Student: The target is a nucleoid-associated protein from Planctomycetota: MFKGLGNLGNIASMVGKLQEIPQKMQELNDQMRSERVSASSSCNHVEVVMNGIGEVQSVEIAPEILGVGGSEVVAPEDLQHAIRDATNAAGAAAKQLYASAISQLASDMDLNMPGVDGLLTSLTGGNG

The starting nanobody is: EVQLVESGGGLVQAGGSLRLFCAASGFSVSDNVMAWLRQAPGKRREWVATIDTDGDTYYADSVKDRFTISRDNAKNTVSLQMNSLKPEDTAIYFCARVFTPDPPRGPLYAYYWGQGTQVTVSS

This is the structural model for those sequences.
Amino acid sequence: MFKGLGNLGNIASMVGKLQEIPQKMQELNDQMRSERVSASSSCNHVEVVMNGIGEVQSVEIAPEILGVGGSEVVAPEDLQHAIRDATNAAGAAAKQLYASAISQLASDMDLNMPGVDGLLTSLTGGNG
Amino acid sequence: EVQLVESGGGLVQAGGSLRLFCAASGFSVSDNVMAWLRQAPGKRREWVATIDTDGDTYYADSVKDRFTISRDNAKNTVSLQMNSLKPEDTAIYFCARVFTPDPPRGPLYAYYWGQGTQVTVSS
């Protein structure tokens, strides 16, 4: 009987940590919206900026490849490939940043519960 | 939490010196390629300096021999010592974590960057 009463303090402590998770996740996501990642295409003609949750903030295309000043324009598919590549690279950087943030949050909260690694892996898009 | 926080900016006269600091949290500066970028009003962000995981350093031609990037692994910080400052060095300076596998010696491939610190060099 008192063995179960002694465990009430431990259970209450674990419930307290679990009850904090929704607020801490919201704070993390809000912080990530203020963070910036950037990536450029290999040709350096396209730059994409995203926030830490993967929302595109800007796409910049160098004017010279659009024919400004009489320069020959690039083929449309080369520009399309540059946009895709820069976007994917920025997205990968945003995912890596978010994964770092999730891992830091778990460490700061001392979350050693079963399934936490799988949850973090699922949030980062990894194999868990 | 994961952050990059720059500090040490301010107003300085041409020919003067200033030291910028970058505090990283949520990851180790020793395990990552770190860089400084800057952006002057109305201009694109430009690369300034890089320090790789081996401690090797690289600089843009415009700042070579005047600026020194370094890191303090115990404090988890990156610094930029700026000497012989010129008015054209006026910019917001950003600390960056580089995500490319072959660290940049020019345009960065992908990076996370902080909020920046203003440096103003008066003539």

Tutor: Every structure and every effect on binding here comes from computation rather than measurement.

Student: Numbering each chain sequentially, binder Pro103 lies in CDR3 and has no stable target contact. Would you estimate that p.Pro103Thr improves, impairs or maintains binding?

Tutor: It is predicted to improve binding, so this mutant becomes the running best. Thr103 has no stable partner either, which leaves the gain unexplained by contacts. Removing proline's backbone restraint may let the loop settle better.

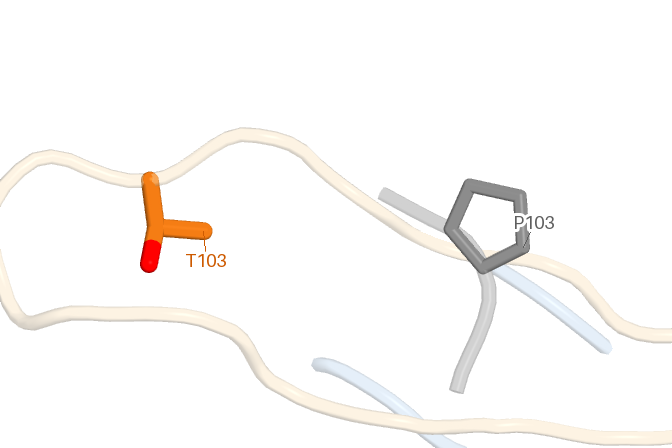
The p.Pro103Thr site, with the old side chain gray and the new one orange; target residues, blue in close-ups, are too distant to appear. Throughout, dashed lines are the polar contacts of just the one model drawn; the text follows the consensus of the predictions, so the two can differ.

Student: In CDR3, Arg97 hydrogen-bonds to target Ser100, while Tyr112 hydrogen-bonds to target Glu35 and rests against Glu35, Val37 and Leu97. Does binding survive p.Arg97Leu + p.Tyr112Ala intact?

Tutor: No, predicted binding weakens sharply, and the binder cannot be reliably placed. Neither new side chain can hydrogen-bond, and alanine offers little packing surface, so either substitution could be responsible.

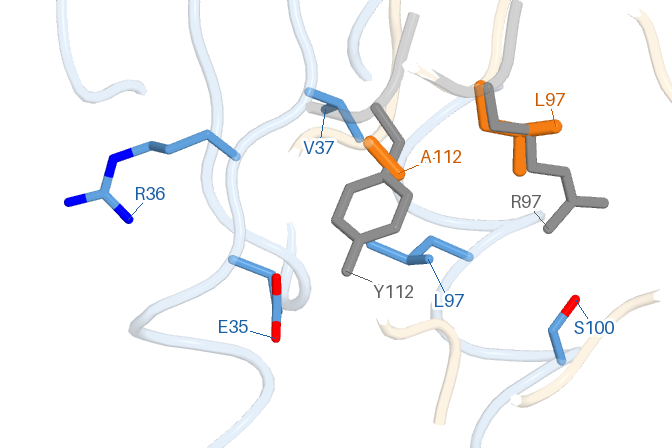
The p.Arg97Leu + p.Tyr112Ala mutant laid onto the earlier pose, with target Glu35, Val37, Leu97 and Ser100.

Student: Tyr111 in CDR3 lies against target Ser38, and their backbones share a hydrogen bond. I'm deciding whether to order p.Tyr111His. Does it bind better or worse than the running best?

Tutor: Much worse, by prediction, with no dependable docked arrangement. Histidine retains the backbone groups, so the larger tyrosine ring may help hold that pairing in place.

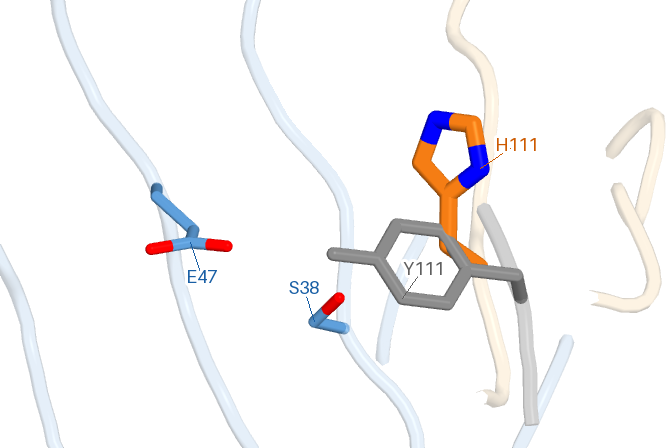
The p.Tyr111His substitution with target Ser38 and Glu47.

Student: Phe99 in CDR3 sits against Ala93 and Gln96 on a target helix. What happens to binding with p.Phe99Leu?

Tutor: It is predicted to fall steeply, and no convincing complex emerges. Leucine is hydrophobic too, but may cover this helical patch less well than a flat ring.

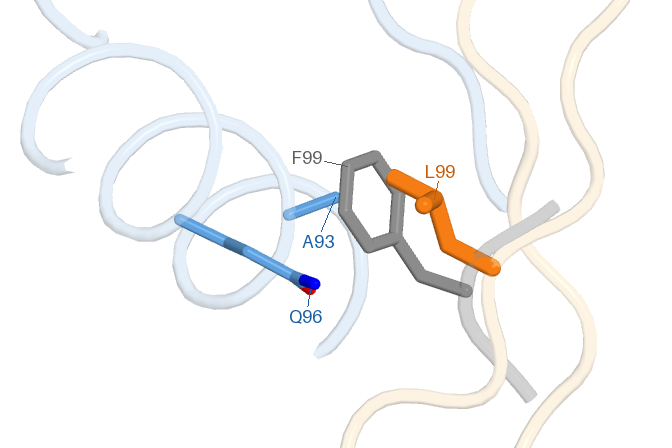
The p.Phe99Leu substitution beside target Ala93 and Gln96.

Student: Starting again with binder Phe99 on target Ala93 and Gln96, and binder Tyr111 on target Ser38: gain, loss or no change from p.Phe99Leu + p.Tyr111Phe?

Tutor: A predicted loss. Leu99 touches target Ala93 and Leu97, and Phe111 keeps only the backbone bond to Ser38. Binder Val2 loses its contacts with target Gln31 and Ala101, and binder Arg97 its bond to Ser100, suggesting a shifted fit. The contacts don't explain why this is milder than p.Phe99Leu alone.

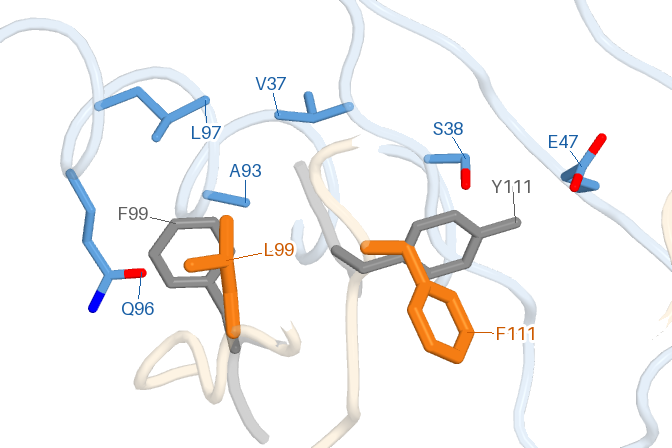
The p.Phe99Leu + p.Tyr111Phe substitutions with target Ser38, Ala93, Gln96 and Leu97.

Student: Along CDR3, Ala110 touches target Ala39, Tyr111 pairs with Ser38, and Tyr112 meets Glu35, Val37 and Leu97. Is p.Ala110Trp + p.Tyr111Leu + p.Tyr112Trp likely to improve, impair or maintain binding?

Tutor: It is expected to impair binding severely, leaving the binder's placement uncertain. Two tryptophans may crowd the target strand, though the three effects cannot be separated.

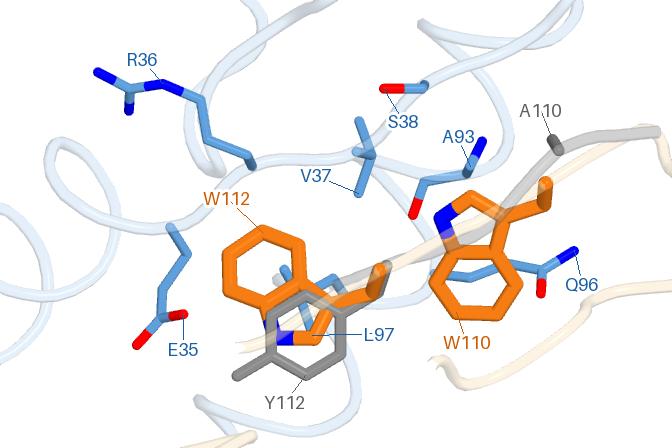
The p.Ala110Trp and p.Tyr112Trp substitutions laid onto the earlier pose, with target Glu35, Val37, Ser38, Ala93 and Leu97.

Student: Does binding survive p.Tyr112Met, which replaces the binder ring lying against target Glu35, Val37 and Leu97?

Tutor: No, computed binding weakens greatly, without a trustworthy pose. Methionine can make hydrophobic contacts, but probably cannot stand in for both the ring and its hydrogen bond to Glu35.

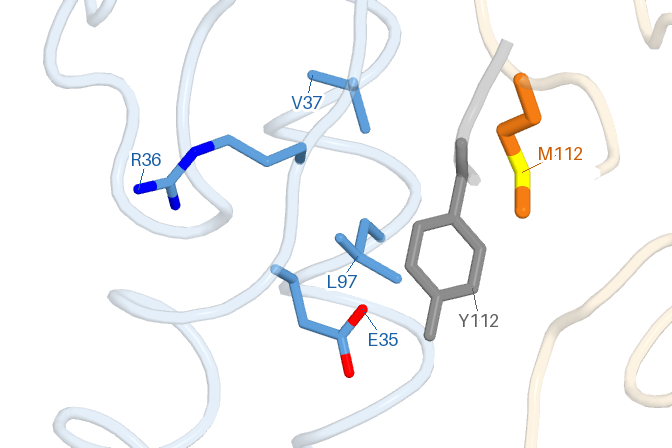
The p.Tyr112Met substitution among target Glu35, Arg36, Val37 and Leu97.

Student: Gly26 in CDR1 grazes target Ser100 and Gln104. In CDR3, Pro107 has no persistent contact and Tyr111 pairs with target Ser38. If I order p.Gly26Ala + p.Pro107Ile + p.Tyr111Gln, should I expect better or worse binding?

Tutor: Expect far worse; no reliable complex is predicted. Losing Tyr111 is a plausible cause, given the histidine mutant, but the other substitutions may contribute.

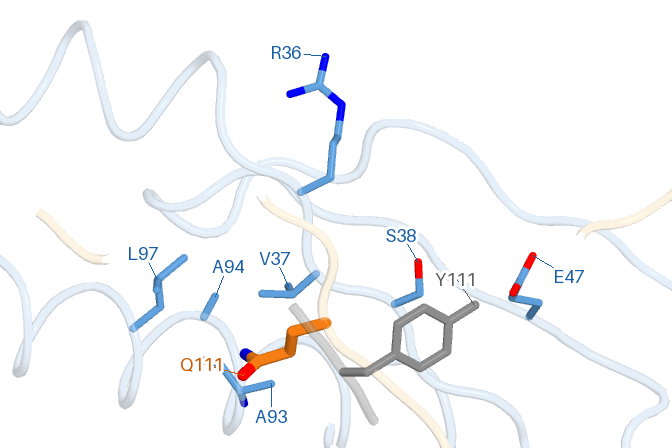
The p.Tyr111Gln substitution laid onto the earlier pose, with target residues including Val37, Ser38 and Glu47.

Student: Back at binder Tyr112, bonded to target Glu35 and touching Val37 and Leu97, what happens with p.Tyr112Glu?

Tutor: Predicted binding drops heavily, and the docking is unresolved. Glutamate would bring negative charge near Glu35 and two hydrophobic side chains. Since neutral methionine also fares badly, losing tyrosine may be enough.

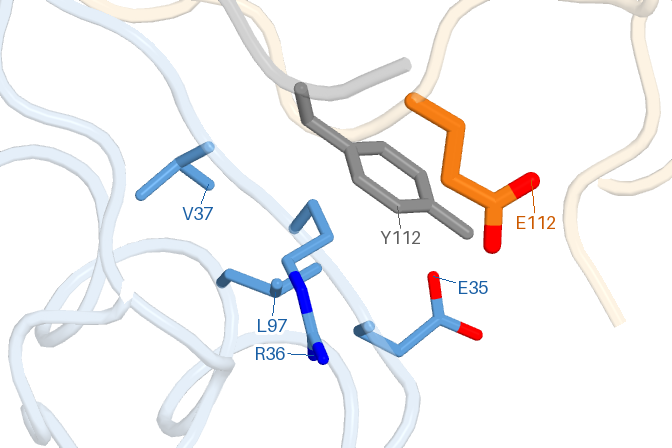
The p.Tyr112Glu substitution with target Glu35, Arg36, Val37 and Leu97.

Student: In CDR3, Arg105 forms a salt bridge with target Asp85 but sits near the positive Arg84. Binder Tyr109 shares a backbone hydrogen bond with target Ser40. Gain, loss or no change from p.Arg105Tyr + p.Tyr109Met?

Tutor: A predicted gain, and both join the running best. Tyr105 hydrogen-bonds to target Arg84 and leans against it, while Met109 only brushes target Ser38, Ala39 and Ser40. Relief of charge repulsion may help, although neither substitution is tested alone.

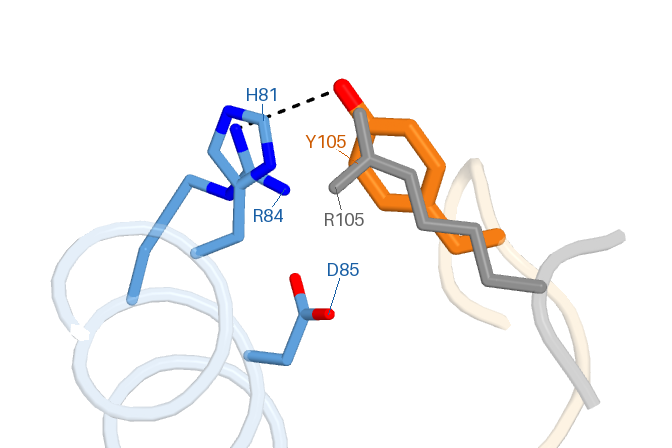
The p.Arg105Tyr substitution with target His81, Arg84 and Asp85.

Student: Binder Gly26 makes only glancing contact with target Ser100 and Gln104. Would p.Gly26Pro improve, impair or maintain binding?

Tutor: It is predicted to impair binding badly. Pro26 grazes only Gln104, and binder Pro101 leaves target Ala92. Yet binder Glu1, Met109 and Ala110 gain contacts with target Gln31, Ser40 and Ala89, respectively, so contacts explain little. Proline may forbid a CDR1 backbone shape that glycine allows.

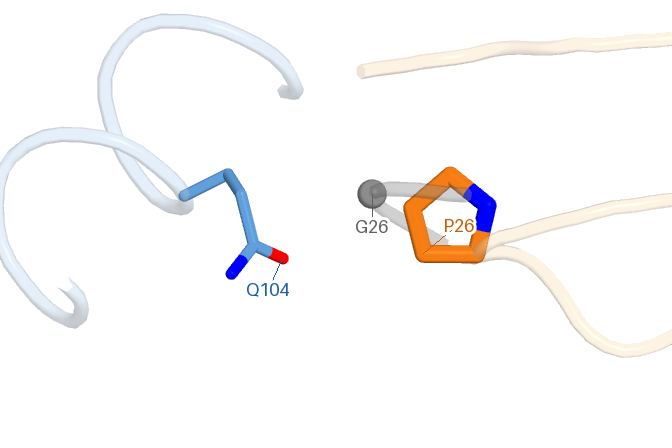
The p.Gly26Pro substitution near target Gln104.

Student: In CDR3, Tyr105 bonds to target Arg84, Leu108 nestles against target Ser41, Ser42, Asp85 and Ala89, and Met109 skims target Ser38 to Ser40. Does binding survive p.Tyr105Asp + p.Leu108Ile + p.Met109Gln intact?

Tutor: Yes, and it is predicted to improve, making this the running best. Asp105 forms a salt bridge with target Arg84, despite the negative Asp85 nearby. Ile108 keeps leucine's partners except Ser42, and Gln109 lightly touches target Ala39 and Ser40. Binder Thr103 and Pro104 now rest on target Asp85 and Arg84, respectively. The loop may seat more closely, but the credit belongs to the set.

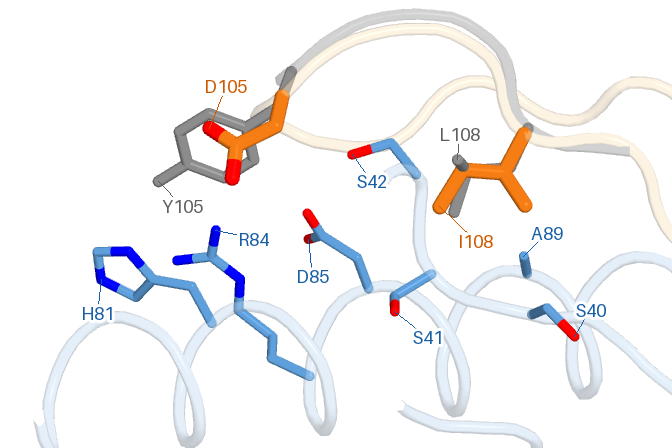
The p.Tyr105Asp and p.Leu108Ile substitutions with target Ser41, Ser42, Arg84, Asp85 and Ala89.

Student: Binder Pro104 touches target Arg84, Ile108 meets target Ser41, Asp85 and Ala89, and Tyr111 pairs with target Ser38. Before I order p.Pro104Ala + p.Ile108Phe + p.Tyr111Trp, does it bind better or worse?

Tutor: Far worse in the prediction. Ala104 has no lasting contact, Phe108 loses Ser41, and binder Thr103 leaves Asp85. Trp111 keeps the backbone bond and adds target Ala39. The loop's fit probably suffers, though no single substitution can be blamed.

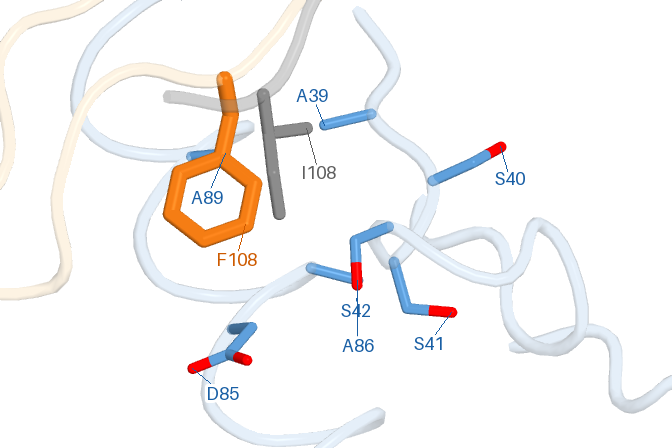
The p.Ile108Phe substitution with target Ser41, Asp85, Ala89 and their neighbours.

Student: Binder Asp105 pairs with target Arg84, close to Asp85. What happens when p.Asp105Arg restores the starting residue?

Tutor: Predicted binding goes down. Arg105 instead touches and hydrogen-bonds to target His81, while binder Pro101, Thr103 and Pro104 lose their respective contacts with target Ala92, Asp85 and Arg84. A long positive side chain may unseat the loop near Arg84.

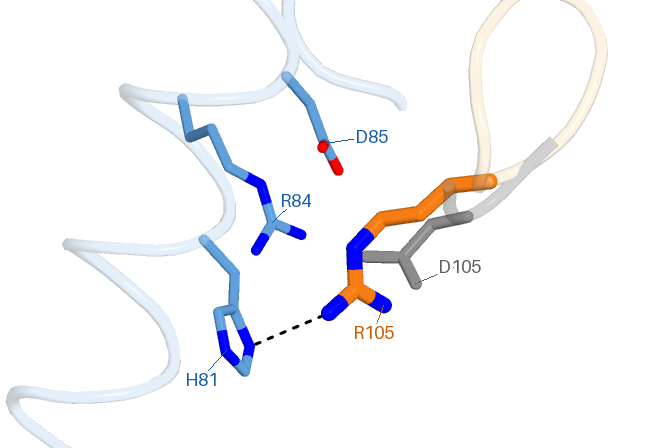
The p.Asp105Arg substitution with target His81, Arg84 and Asp85.

Student: In CDR3, Pro101 rests on target Ala89 and Ala92, and Ala110 on target Ala39. Gain, loss or no change from p.Pro101Met + p.Ala110Tyr?

Tutor: A large predicted loss, with no credible bound arrangement. Both replacements are bigger, and either might prevent a close approach to these alanines.

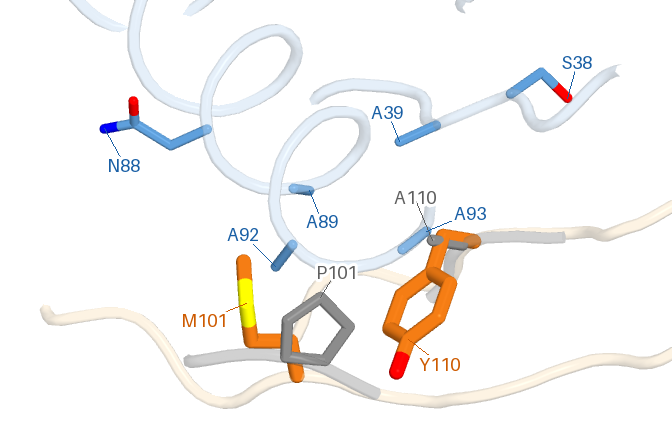
The p.Pro101Met + p.Ala110Tyr substitutions with target Ala39, Ala89 and Ala92.

Student: Take binder Pro101 alone, on target Ala89 and Ala92. Would you estimate that p.Pro101Asp improves, impairs or maintains binding?

Tutor: It is predicted to roughly maintain binding, and the running best keeps proline. Asp101 retains only Ala89, while binder Pro104 loses its packing and Asp105 its salt bridge with target Arg84. That suggests neither Pro101 nor the bridge is indispensable.

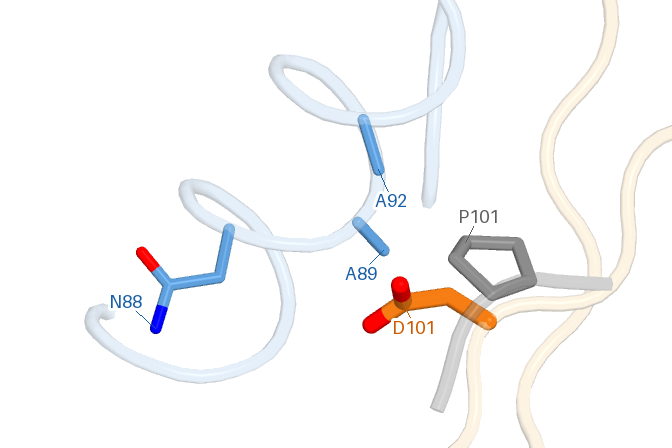
The p.Pro101Asp substitution beside target Asn88, Ala89 and Ala92.

Student: Does binding survive p.Phe99Pro, which replaces the binder ring on target Ala93 and Gln96?

Tutor: No, modelled binding weakens drastically, and the binder has no well-defined placement. As with leucine, the missing ring is a likely cause, and proline may also distort the backbone.

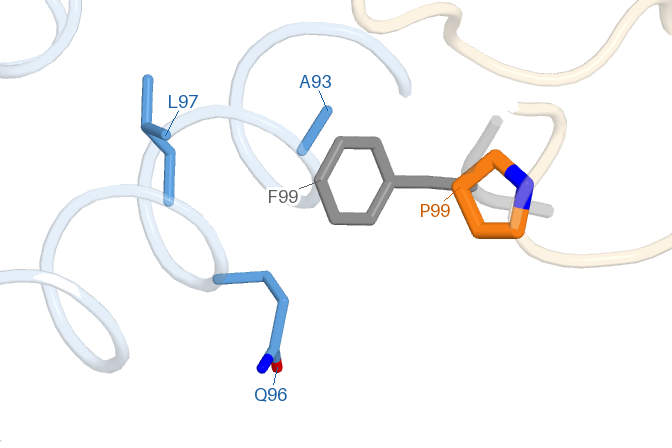
The p.Phe99Pro substitution with target Ala93, Gln96 and Leu97.

Student: I'm considering ordering p.Asp105Leu, replacing the binder aspartate that pairs with target Arg84 near Asp85. Better or worse than the running best?

Tutor: Worse; predicted binding drops. Leu105 merely grazes Asp85, and binder Val2, Thr103 and Pro104 lose their respective contacts with target Leu97, Asp85 and Arg84. A hydrophobic side chain probably suits this charged patch less well than aspartate.

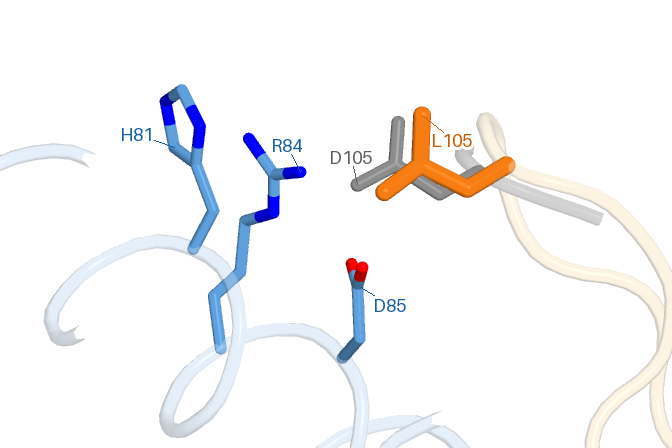
The p.Asp105Leu substitution with target His81, Arg84 and Asp85.

Student: Which design comes out best overall?

Tutor: The one carrying p.Pro103Thr + p.Arg105Asp + p.Leu108Ile + p.Tyr109Gln, which has a confidently modelled interface and is predicted to bind far better than the start: EVQLVESGGGLVQAGGSLRLFCAASGFSVSDNVMAWLRQAPGKRREWVATIDTDGDTYYADSVKDRFTISRDNAKNTVSLQMNSLKPEDTAIYFCARVFTPDTPDGPIQAYYWGQGTQVTVSS

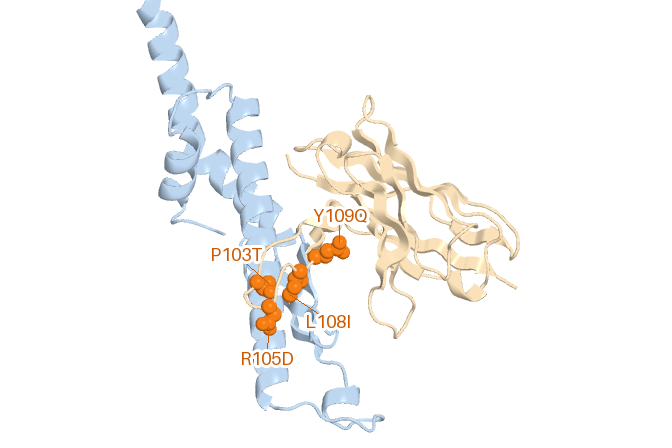
The whole final complex, with the target pale blue, the binder pale orange and side chains that differ from the start as orange spheres.

Student: What does this target want from a binder?

Tutor: The predictions favor backbone pairing along the target strand, with binder Tyr111 on Ser38 and framework Trp113 on Arg36. They also favor binder Phe99 against target Ala93 and Gln96, and binder Tyr112 bonding to target Glu35 while covering Val37 and Leu97. Every mutant that replaces Phe99, Tyr111 or Tyr112 fares worse.

Around these, binder Arg97 bonds to target Ser100, framework Val2 contacts target Gln31 and the helix around Ser100, and framework Arg44 and Arg45 form salt bridges with target Glu60 and Glu47. None of those is tested individually.

Near target Arg84 and Asp85, the predictions favor threonine over proline at binder position 103, and aspartate over arginine or leucine at 105, though the salt bridge alone doesn't explain that preference. Binder Ile108 and Gln109 are supported only as part of a combination, and position 101 tolerates aspartate. Proline is disfavored at binder positions 26 and 99. Bulky rings at 108 and 110 also look unfavorable, though that evidence comes only from combined substitutions.